# Shaping a minibinder against an antibiotic biosynthesis monooxygenase

The starting design is a helical, 91-residue minibinder that lies against the helices and strands of an antibiotic biosynthesis monooxygenase from Gammaproteobacteria.

Target sequence: MIYVTAELQIKPEVDLIQAKQQIQTFCSDMESEVGCVQATATYDVEDERRVILWERYQDQAAIEAHFAMPHTQAFIALGLTELVKATNSRF

Starting design: SNEEDENLTTTDLYQFARILMQKLLDIARKTGDKEKMIKEMSKLSPRKKEFFLRFAKRMYKNLKDNGAPPEIVGLVKVVLELYIKFLKENQ

Here is the predicted structure of the unmutated complex.
């Protein structure tokens, strides 16, 4: 099991309600992936534009499959967020 | 630096490719500044250059085949075509 935190910044020109809706849809699509166990979005209590995605994958192959998914590529192309930091961890 | 590139995992390469693609798409969407896009492409190591080519080709195919909005497909096509031209001119 590989745990991932992905810190995203919603761009200032992007509508916050639209961004949150697209991020929730993306998380739902991620949980439809065979190897994705969890995708949960939380928002910084002091800046709702700062997002932490809490992700869990069965293994490295599941992470690679995630990057190849059409819904992942579509989310990247929407350009709503910037990646601030991603951290992979395990027991 | 070159040793750091050789030690990159596949996950590191995917994260790098998504960051670069988002940056290039932002430039294309906001200004269309091809010189700035080429400057970003010129920073890539040979390993990252090959990986990004595969990543960008896959992204274009996935978006096109899965009915992504035409404007997004078009932006990715512009980035991919410029990148292929860049690779040919900098062999």
């Amino acid at each position: 099991m590989i745990y991932v935190t992905a810190e995203l910044q919603i761009k200032p020109e992007v509508d916050l309600i639209q961004a949150k809706q697209q991020i929730q849809t993306f998380c739902s699509d991620m949980e439809s992936e065979v190897g994705c166990v969890q995708a949960t979005a939380t928002y910084d209590v002091e800046d709702e534009r700062r997002v932490i995605l809490w992700e869990r994958y069965q293994d490295q192959a599941a992470i690679e499959a995630h990057f190849a998914m059409p819904h992942t590529q579509a989310f990247i192309a929407l350009g709503l967020t910037e990646l601030v930091k991603a951290t992979n961890s395990r027991f | 630096s070159n040793e750091e590139d050789e030690n990159l995992t596949t996950t590191d390469l995917y994260q790098f490719a998504r960051i670069l693609m988002q940056k290039l798409l932002d430039i294309a969407r906001k200004t269309g500044d091809k010189e700035k896009m080429i400057k970003e492409m010129s920073k890539l190591s040979p390993r990252k250059k090959e990986f990004f080519l595969r990543f960008a080709k896959r992204m274009y195919k996935n978006l096109k085949d899965n009915g992504a909005p035409p404007e997004i497909v078009g932006l990715v096509k512009v980035v991919l075509e410029l990148y292929i031209k860049f690779l040919k001119e900098n062999q």

The binder's second helix runs from the target's Gln60 past Phe67 and Leu83 to Lys11 and Glu13. Its fourth and fifth helices cover the target's Ala68 to Leu78. All structures and binding effects here are computed, so however believable, they remain unmeasured predictions.

Every swap is made in the binder, and each variant is compared with the baseline, the best design so far.

## The second and fourth helices

What happens with threonine 11 to isoleucine and glutamine 15 to arginine? In the second helix, Thr11 hydrogen-bonds to the target's Gln60, and Gln15 rests on its Phe67.

Result: Predicted binding is stronger, and this variant becomes the baseline. Ile11 lies against the target's Gln60 and Ile63, while Arg15 spans its Phe67, Leu83 and Ala86 and hydrogen-bonds to Asn88. Added nonpolar contact may help, though this pair alone cannot assign the credit.

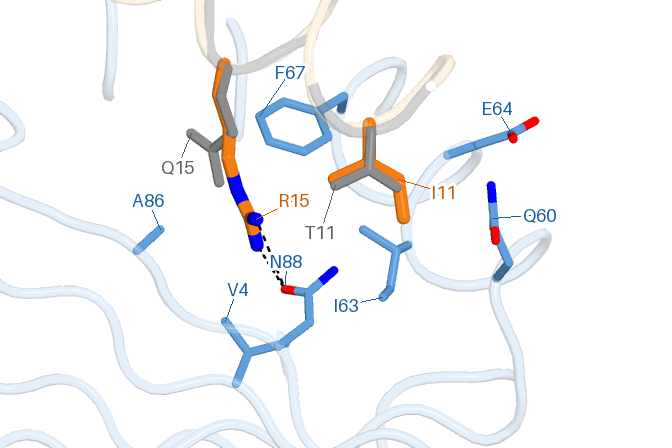
Threonine 11 to isoleucine and glutamine 15 to arginine near the target's Gln60, Ile63, Phe67 and Asn88, with old side chains gray, new ones orange and target residues blue. Throughout, dashed lines are the polar contacts of just the one model drawn; the discussion ignores those that don't recur across predictions.

What about isoleucine 11 to leucine with asparagine 66 to serine? Ile11 meets the target's Gln60 and Ile63; Asn66, in the fourth helix, meets its Pro70.

Result: The pair weakens predicted binding. Leu11 trades the target's Gln60 for Phe67, and Ser66 only grazes Pro70. Either altered shape or shorter reach could be responsible.

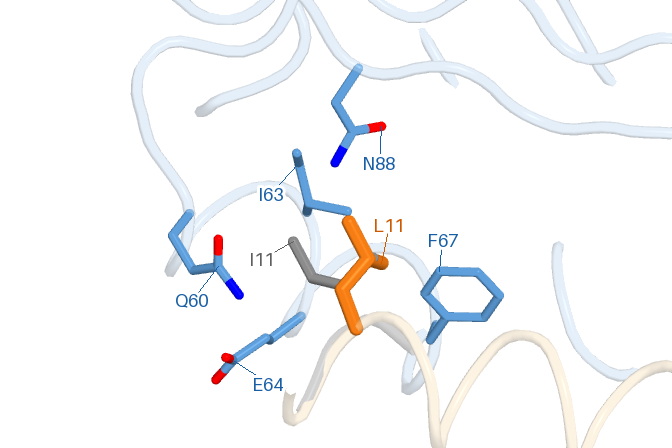
Isoleucine 11 to leucine, beside the target's Gln60, Ile63 and Phe67.

What does leucine 63 to valine do? This fourth-helix leucine sits against the target's Gln73 and Ala74.

Result: Predicted binding is weaker. Val63 only brushes the target's Gln73, Ala74 and Ala77, so it is probably too short to fill the space.

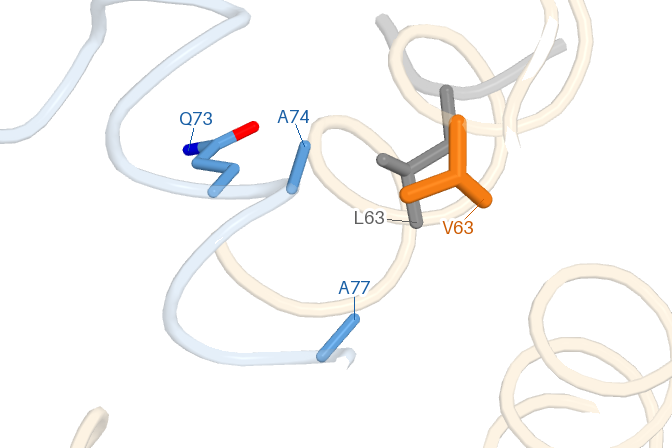
Leucine 63 to valine, with the target's Gln73, Ala74 and Ala77.

How do glutamine 22 to glutamate and leucine 63 to proline fare? Gln22, in the second helix, hydrogen-bonds to the target's backbone at Ile76 and Thr81; Leu63 contacts its Gln73 and Ala74.

Result: Binding is predicted to be far weaker. Glu22 shifts to the target's Leu83 backbone and acidic Glu82, while Pro63 keeps only Gln73. Charge repulsion and a proline-distorted helix are both plausible causes.

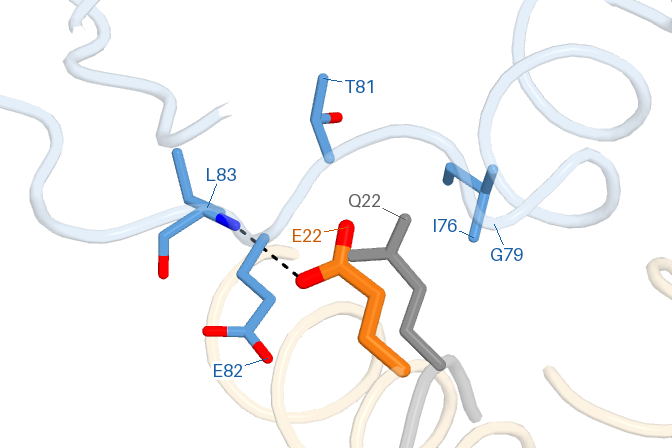
Glutamine 22 to glutamate, near the target's Thr81, Glu82 and Leu83.

What follows from arginine 15 to serine and methionine 21 to glutamine? Arg15 reaches the target's Phe67, Leu83, Ala86 and Asn88; Met21, on the same helix, skims its Ile76.

Result: Predicted binding is much weaker, and the complex cannot be modelled reliably. Serine may leave a gap, or polar Gln21 may unsettle the binder's fold.

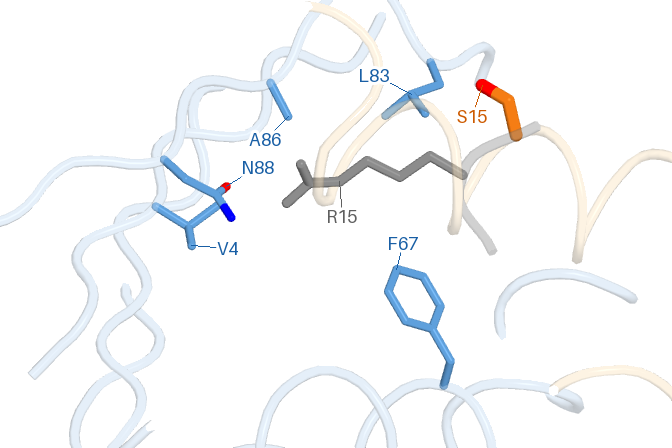
Arginine 15 to serine, with the target's Phe67, Leu83, Ala86 and Asn88.

What of glutamine 22 to asparagine with leucine 63 to phenylalanine? Gln22 bonds to the target's Ile76 and Thr81 backbone, and Leu63 touches its Gln73 and Ala74.

Result: This variant has far weaker predicted binding. Asn22 retains only the bond to the target's Thr81. Phe63 adds the target's Ala77, which the binder's Met59 and Ile72 lose, hinting at crowding, although either swap could contribute.

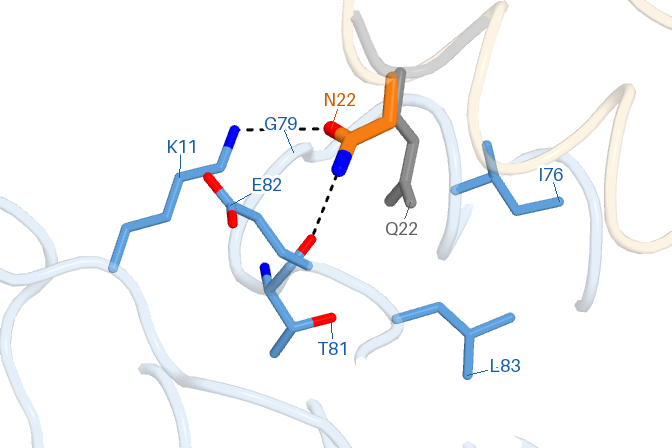
Glutamine 22 to asparagine, near the target's Ile76 and Thr81.

How does asparagine 62 to phenylalanine behave? From the fourth helix, Asn62 hydrogen-bonds to the target's Ala68 backbone and leans on Pro70.

Result: Predicted binding becomes far weaker, with no dependable placement of the binder. The ring cannot supply that hydrogen bond and may be too bulky.

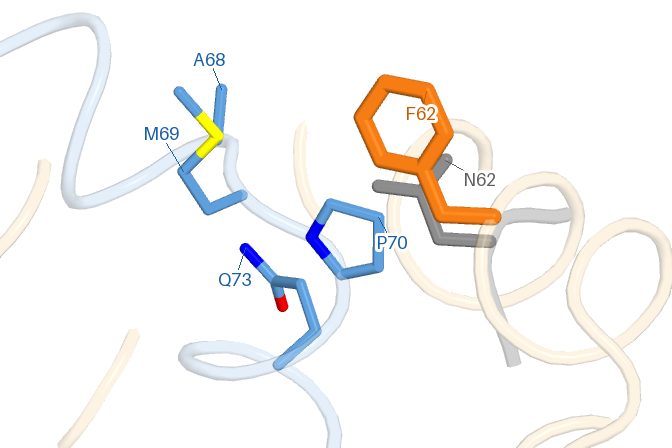
Asparagine 62 to phenylalanine, by the target's Ala68, Pro70 and Gln73.

## Around the target's Lys11 and Ala77

Does aspartate 26 to glutamate matter? Asp26, in the second helix, forms a salt bridge with the target's Lys11 near its acidic Glu82.

Result: Predicted binding is essentially unchanged, so Asp26 stays. Glu26 keeps the bridge but also nears the target's Glu13; extra length seems to offer nothing among these mixed charges.

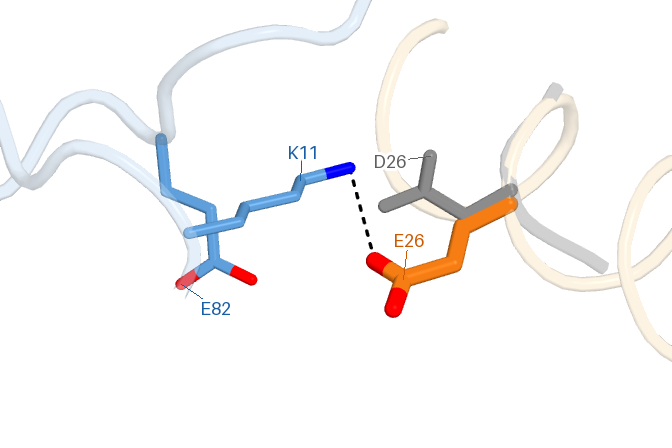
Aspartate 26 to glutamate, with the target's Lys11 and Glu82.

What comes of leucine 25 to phenylalanine and arginine 29 to tryptophan? On the second helix, Leu25 covers the target's Ala77, and Arg29 hydrogen-bonds to that alanine's backbone.

Result: Much weaker binding is predicted. Phe25 still meets the target's Ala77, but Trp29 finds no lasting partner, and the binder's Met59 and Ile72 lose that alanine. The missing bond or the added bulk may explain it.

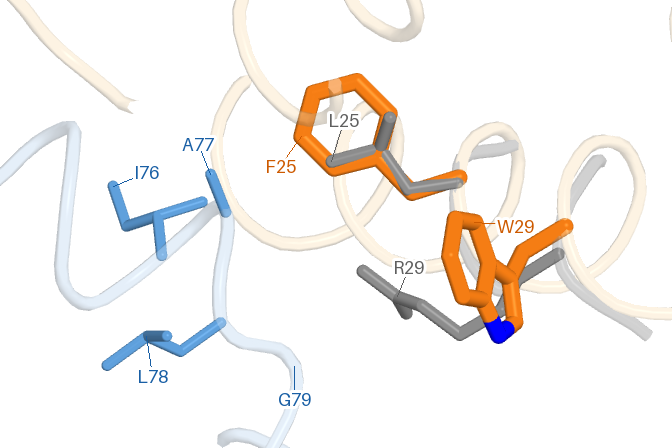
Leucine 25 to phenylalanine and arginine 29 to tryptophan, around the target's Ala77.

## Across the target's Phe67 and Gln73

What if the only swap is arginine 15 to glutamine, restoring the starting residue? Arg15 contacts the target's Phe67, Leu83, Ala86 and Asn88.

Result: Predicted binding holds about level, and Arg15 is retained. Gln15 touches only the target's Phe67, so arginine's extra contacts appear dispensable. That points to Ile11 as the main source of the earlier gain.

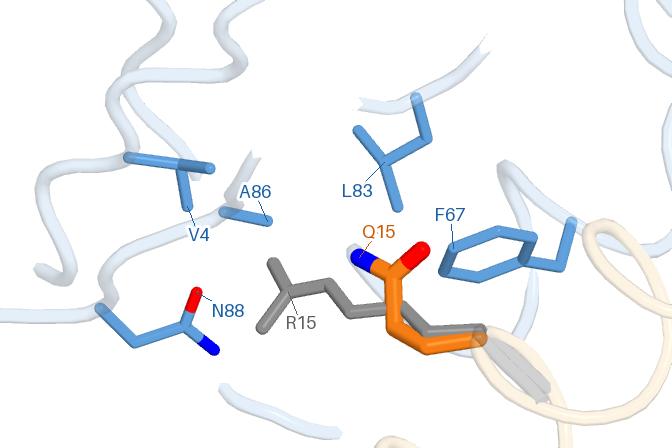
Arginine 15 to glutamine, with the target's Phe67, Leu83 and Asn88.

What does leucine 63 to phenylalanine do alone? Leu63 rests against the target's Gln73 and Ala74.

Result: Predicted binding is far weaker. Phe63 again reaches the target's Ala77 as the binder's Met59 loses it, suggesting an oversized ring. This swap could by itself account for the earlier loss alongside Asn22.

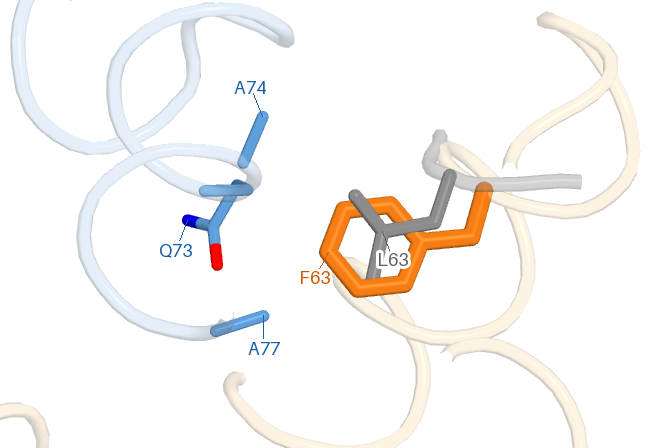
Leucine 63 to phenylalanine, against the target's Gln73, Ala74 and Ala77.

How about arginine 29 to leucine with phenylalanine 55 to threonine? Arg29 bonds to the target's Ala77 backbone; Phe55, in the fourth helix, grazes its Gln73 and Ile76.

Result: Together they leave predicted binding much weaker. Neither new residue stays in contact with the target. The lost hydrogen bond may matter, or Phe55 may support the binder's own core.

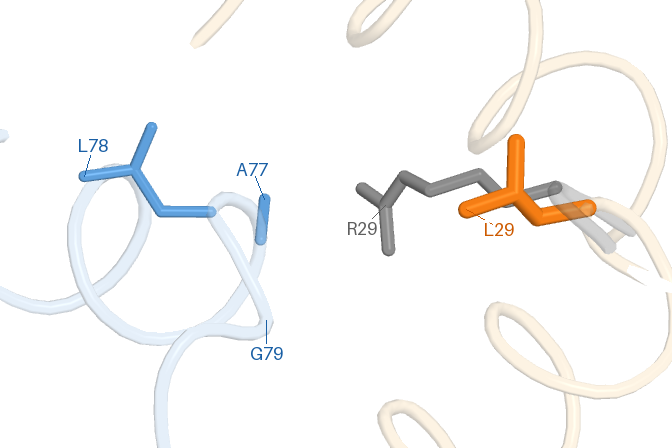
Arginine 29 to leucine, near the target's Ala77, Leu78 and Gly79.

What happens with isoleucine 11 to methionine and tyrosine 14 to tryptophan? Ile11 touches the target's Gln60 and Ile63; Tyr14, a helical turn away, touches its Glu64 and Phe67.

Result: Weaker binding is predicted. Met11 moves from the target's Gln60 to Phe67, and Trp14 from Glu64 to Ala68. Leu11 shifted similarly, so isoleucine's shape may fit better, but neither replacement is tested alone.

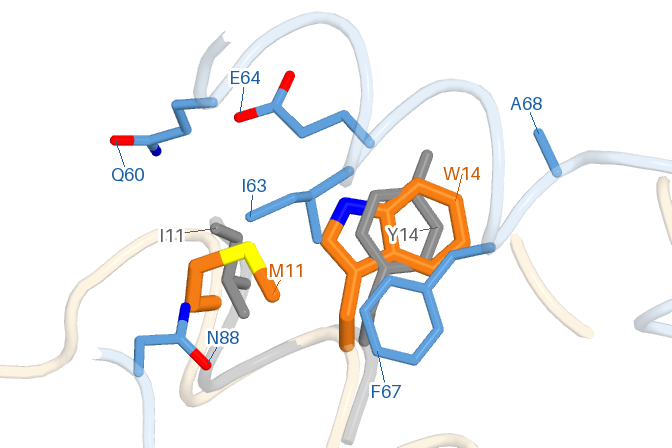
Isoleucine 11 to methionine and tyrosine 14 to tryptophan, near the target's Gln60, Ile63, Glu64 and Phe67.

## Along the target's Ala68 to Leu78

How do leucine 25 to isoleucine and asparagine 62 to glutamine compare with the baseline? Leu25 contacts the target's Ala77, and Asn62 its Ala68 backbone and Pro70.

Result: Predicted binding is far weaker. Both new residues keep the same partners, so the contacts do not explain the loss.

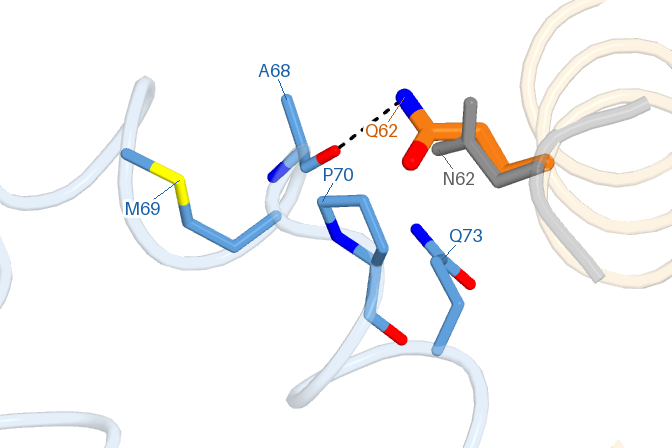
Asparagine 62 to glutamine, with the target's Ala68 and Pro70.

And leucine 25 to isoleucine with phenylalanine 55 to serine? Leu25 lies on the target's Ala77, while Phe55 skims its Gln73 and Ile76.

Result: Again, predicted binding is much weaker. Ile25 keeps its partner, and Ser55 has no stable one. Isoleucine's branching near the backbone could strain the helix, or removing the ring could loosen the fold.

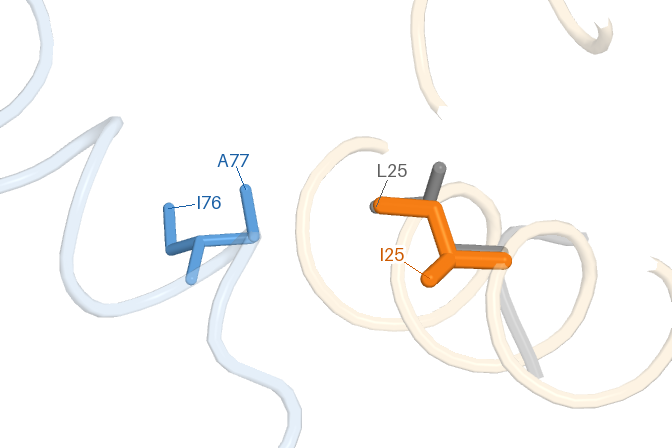
Leucine 25 to isoleucine, beside the target's Ile76 and Ala77.

What about aspartate 26 to glutamate with isoleucine 72 to leucine? Asp26 pairs with the target's Lys11; Ile72, in the fifth helix, meets its Ala77 and Leu78.

Result: Predicted binding hardly moves, and neither swap is kept. The salt bridge and both nonpolar contacts persist, probably because charge and size are preserved.

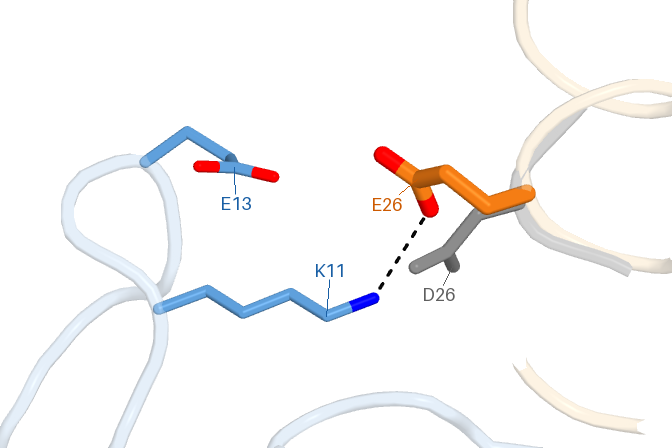
Aspartate 26 to glutamate, with the target's Lys11 and Glu13.

## The middle of the interface and the binder beyond it

What does arginine 18 to threonine do? In the baseline, this second-helix arginine lies against the target's Ile76.

Result: Predicted binding is stronger, making this the new baseline. Thr18 touches the target's Ile76 and Leu83, and the binder's Gln22 moves a hydrogen bond from the Ile76 backbone to that of Leu83. A compact, uncharged residue probably suits this hydrophobic patch better.

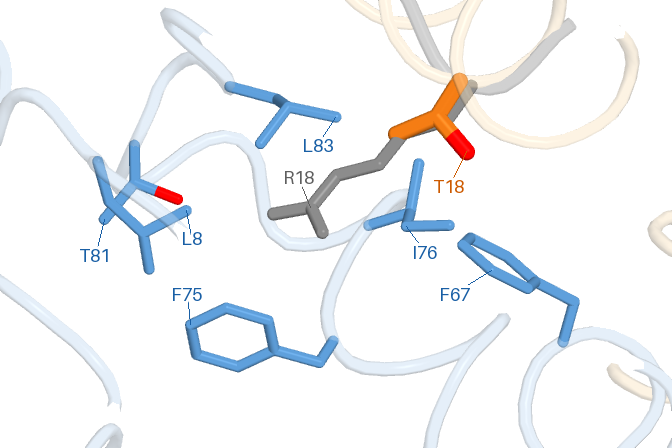
Arginine 18 to threonine, among the target's Phe67, Phe75, Ile76 and Leu83.

Does lysine 39 to glutamate have an effect? Lys39, in the third helix, has no regular target partner.

Result: Predicted binding stays much the same, and Lys39 remains. Glu39 also lacks a partner, so the reversed charge is probably too remote to matter.

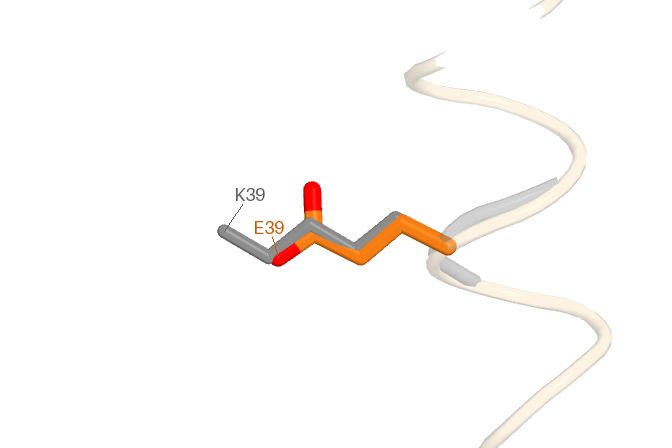
Lysine 39 to glutamate, with no target residue close enough to draw.

What about valine 79 to isoleucine? Val79, in the fifth helix, makes no sustained target contact.

Result: Predicted binding is about equal, so Val79 stays. Ile79 is likewise off the interface, where the binder apparently accommodates its extra carbon.

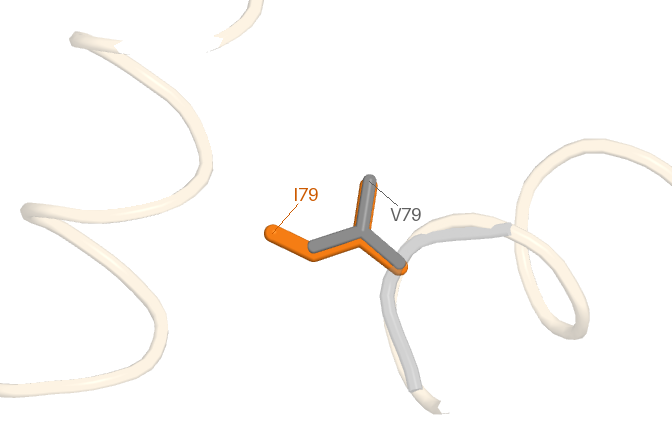
Valine 79 to isoleucine, with no target residue near enough to show.

## What this target wants

The best design carries threonine 11 to isoleucine, glutamine 15 to arginine and arginine 18 to threonine. Its predicted binding is far stronger than the starting design's, and its interface is modelled with confidence.

Final design: SNEEDENLTTIDLYRFATILMQKLLDIARKTGDKEKMIKEMSKLSPRKKEFFLRFAKRMYKNLKDNGAPPEIVGLVKVVLELYIKFLKENQ

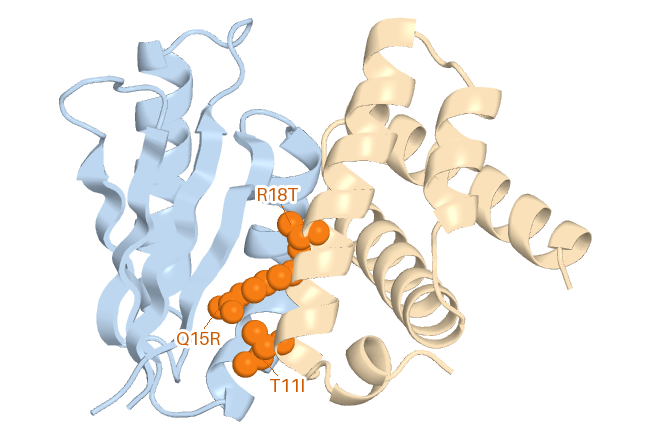
The final complex, with the target pale blue, the binder pale orange and side chains that differ from the start as orange spheres.

On the binder's second helix, the predictions favor nonpolar Ile11 against the target's Ile63 and compact Thr18 against its Ile76 and Leu83. Binder position 15 accepts arginine or glutamine over the target's Phe67, and position 26 accepts either acid opposite its Lys11.

On the fourth helix, they favor small, polar Asn62 at the target's Ala68 backbone and mid-sized Leu63 at its Ala74. Position 72, on the fifth, takes isoleucine or leucine. The binder's Tyr14, Met21, Gln22, Leu25, Arg29, Phe55 and Asn66 are prudent to keep, though the evidence comes only from paired swaps.

The predictions argue against phenylalanine at binder positions 62 and 63, valine at 63, and bulky, charged arginine at 18. On this surface, side chains that fit appear to count for more than side chains that simply reach further.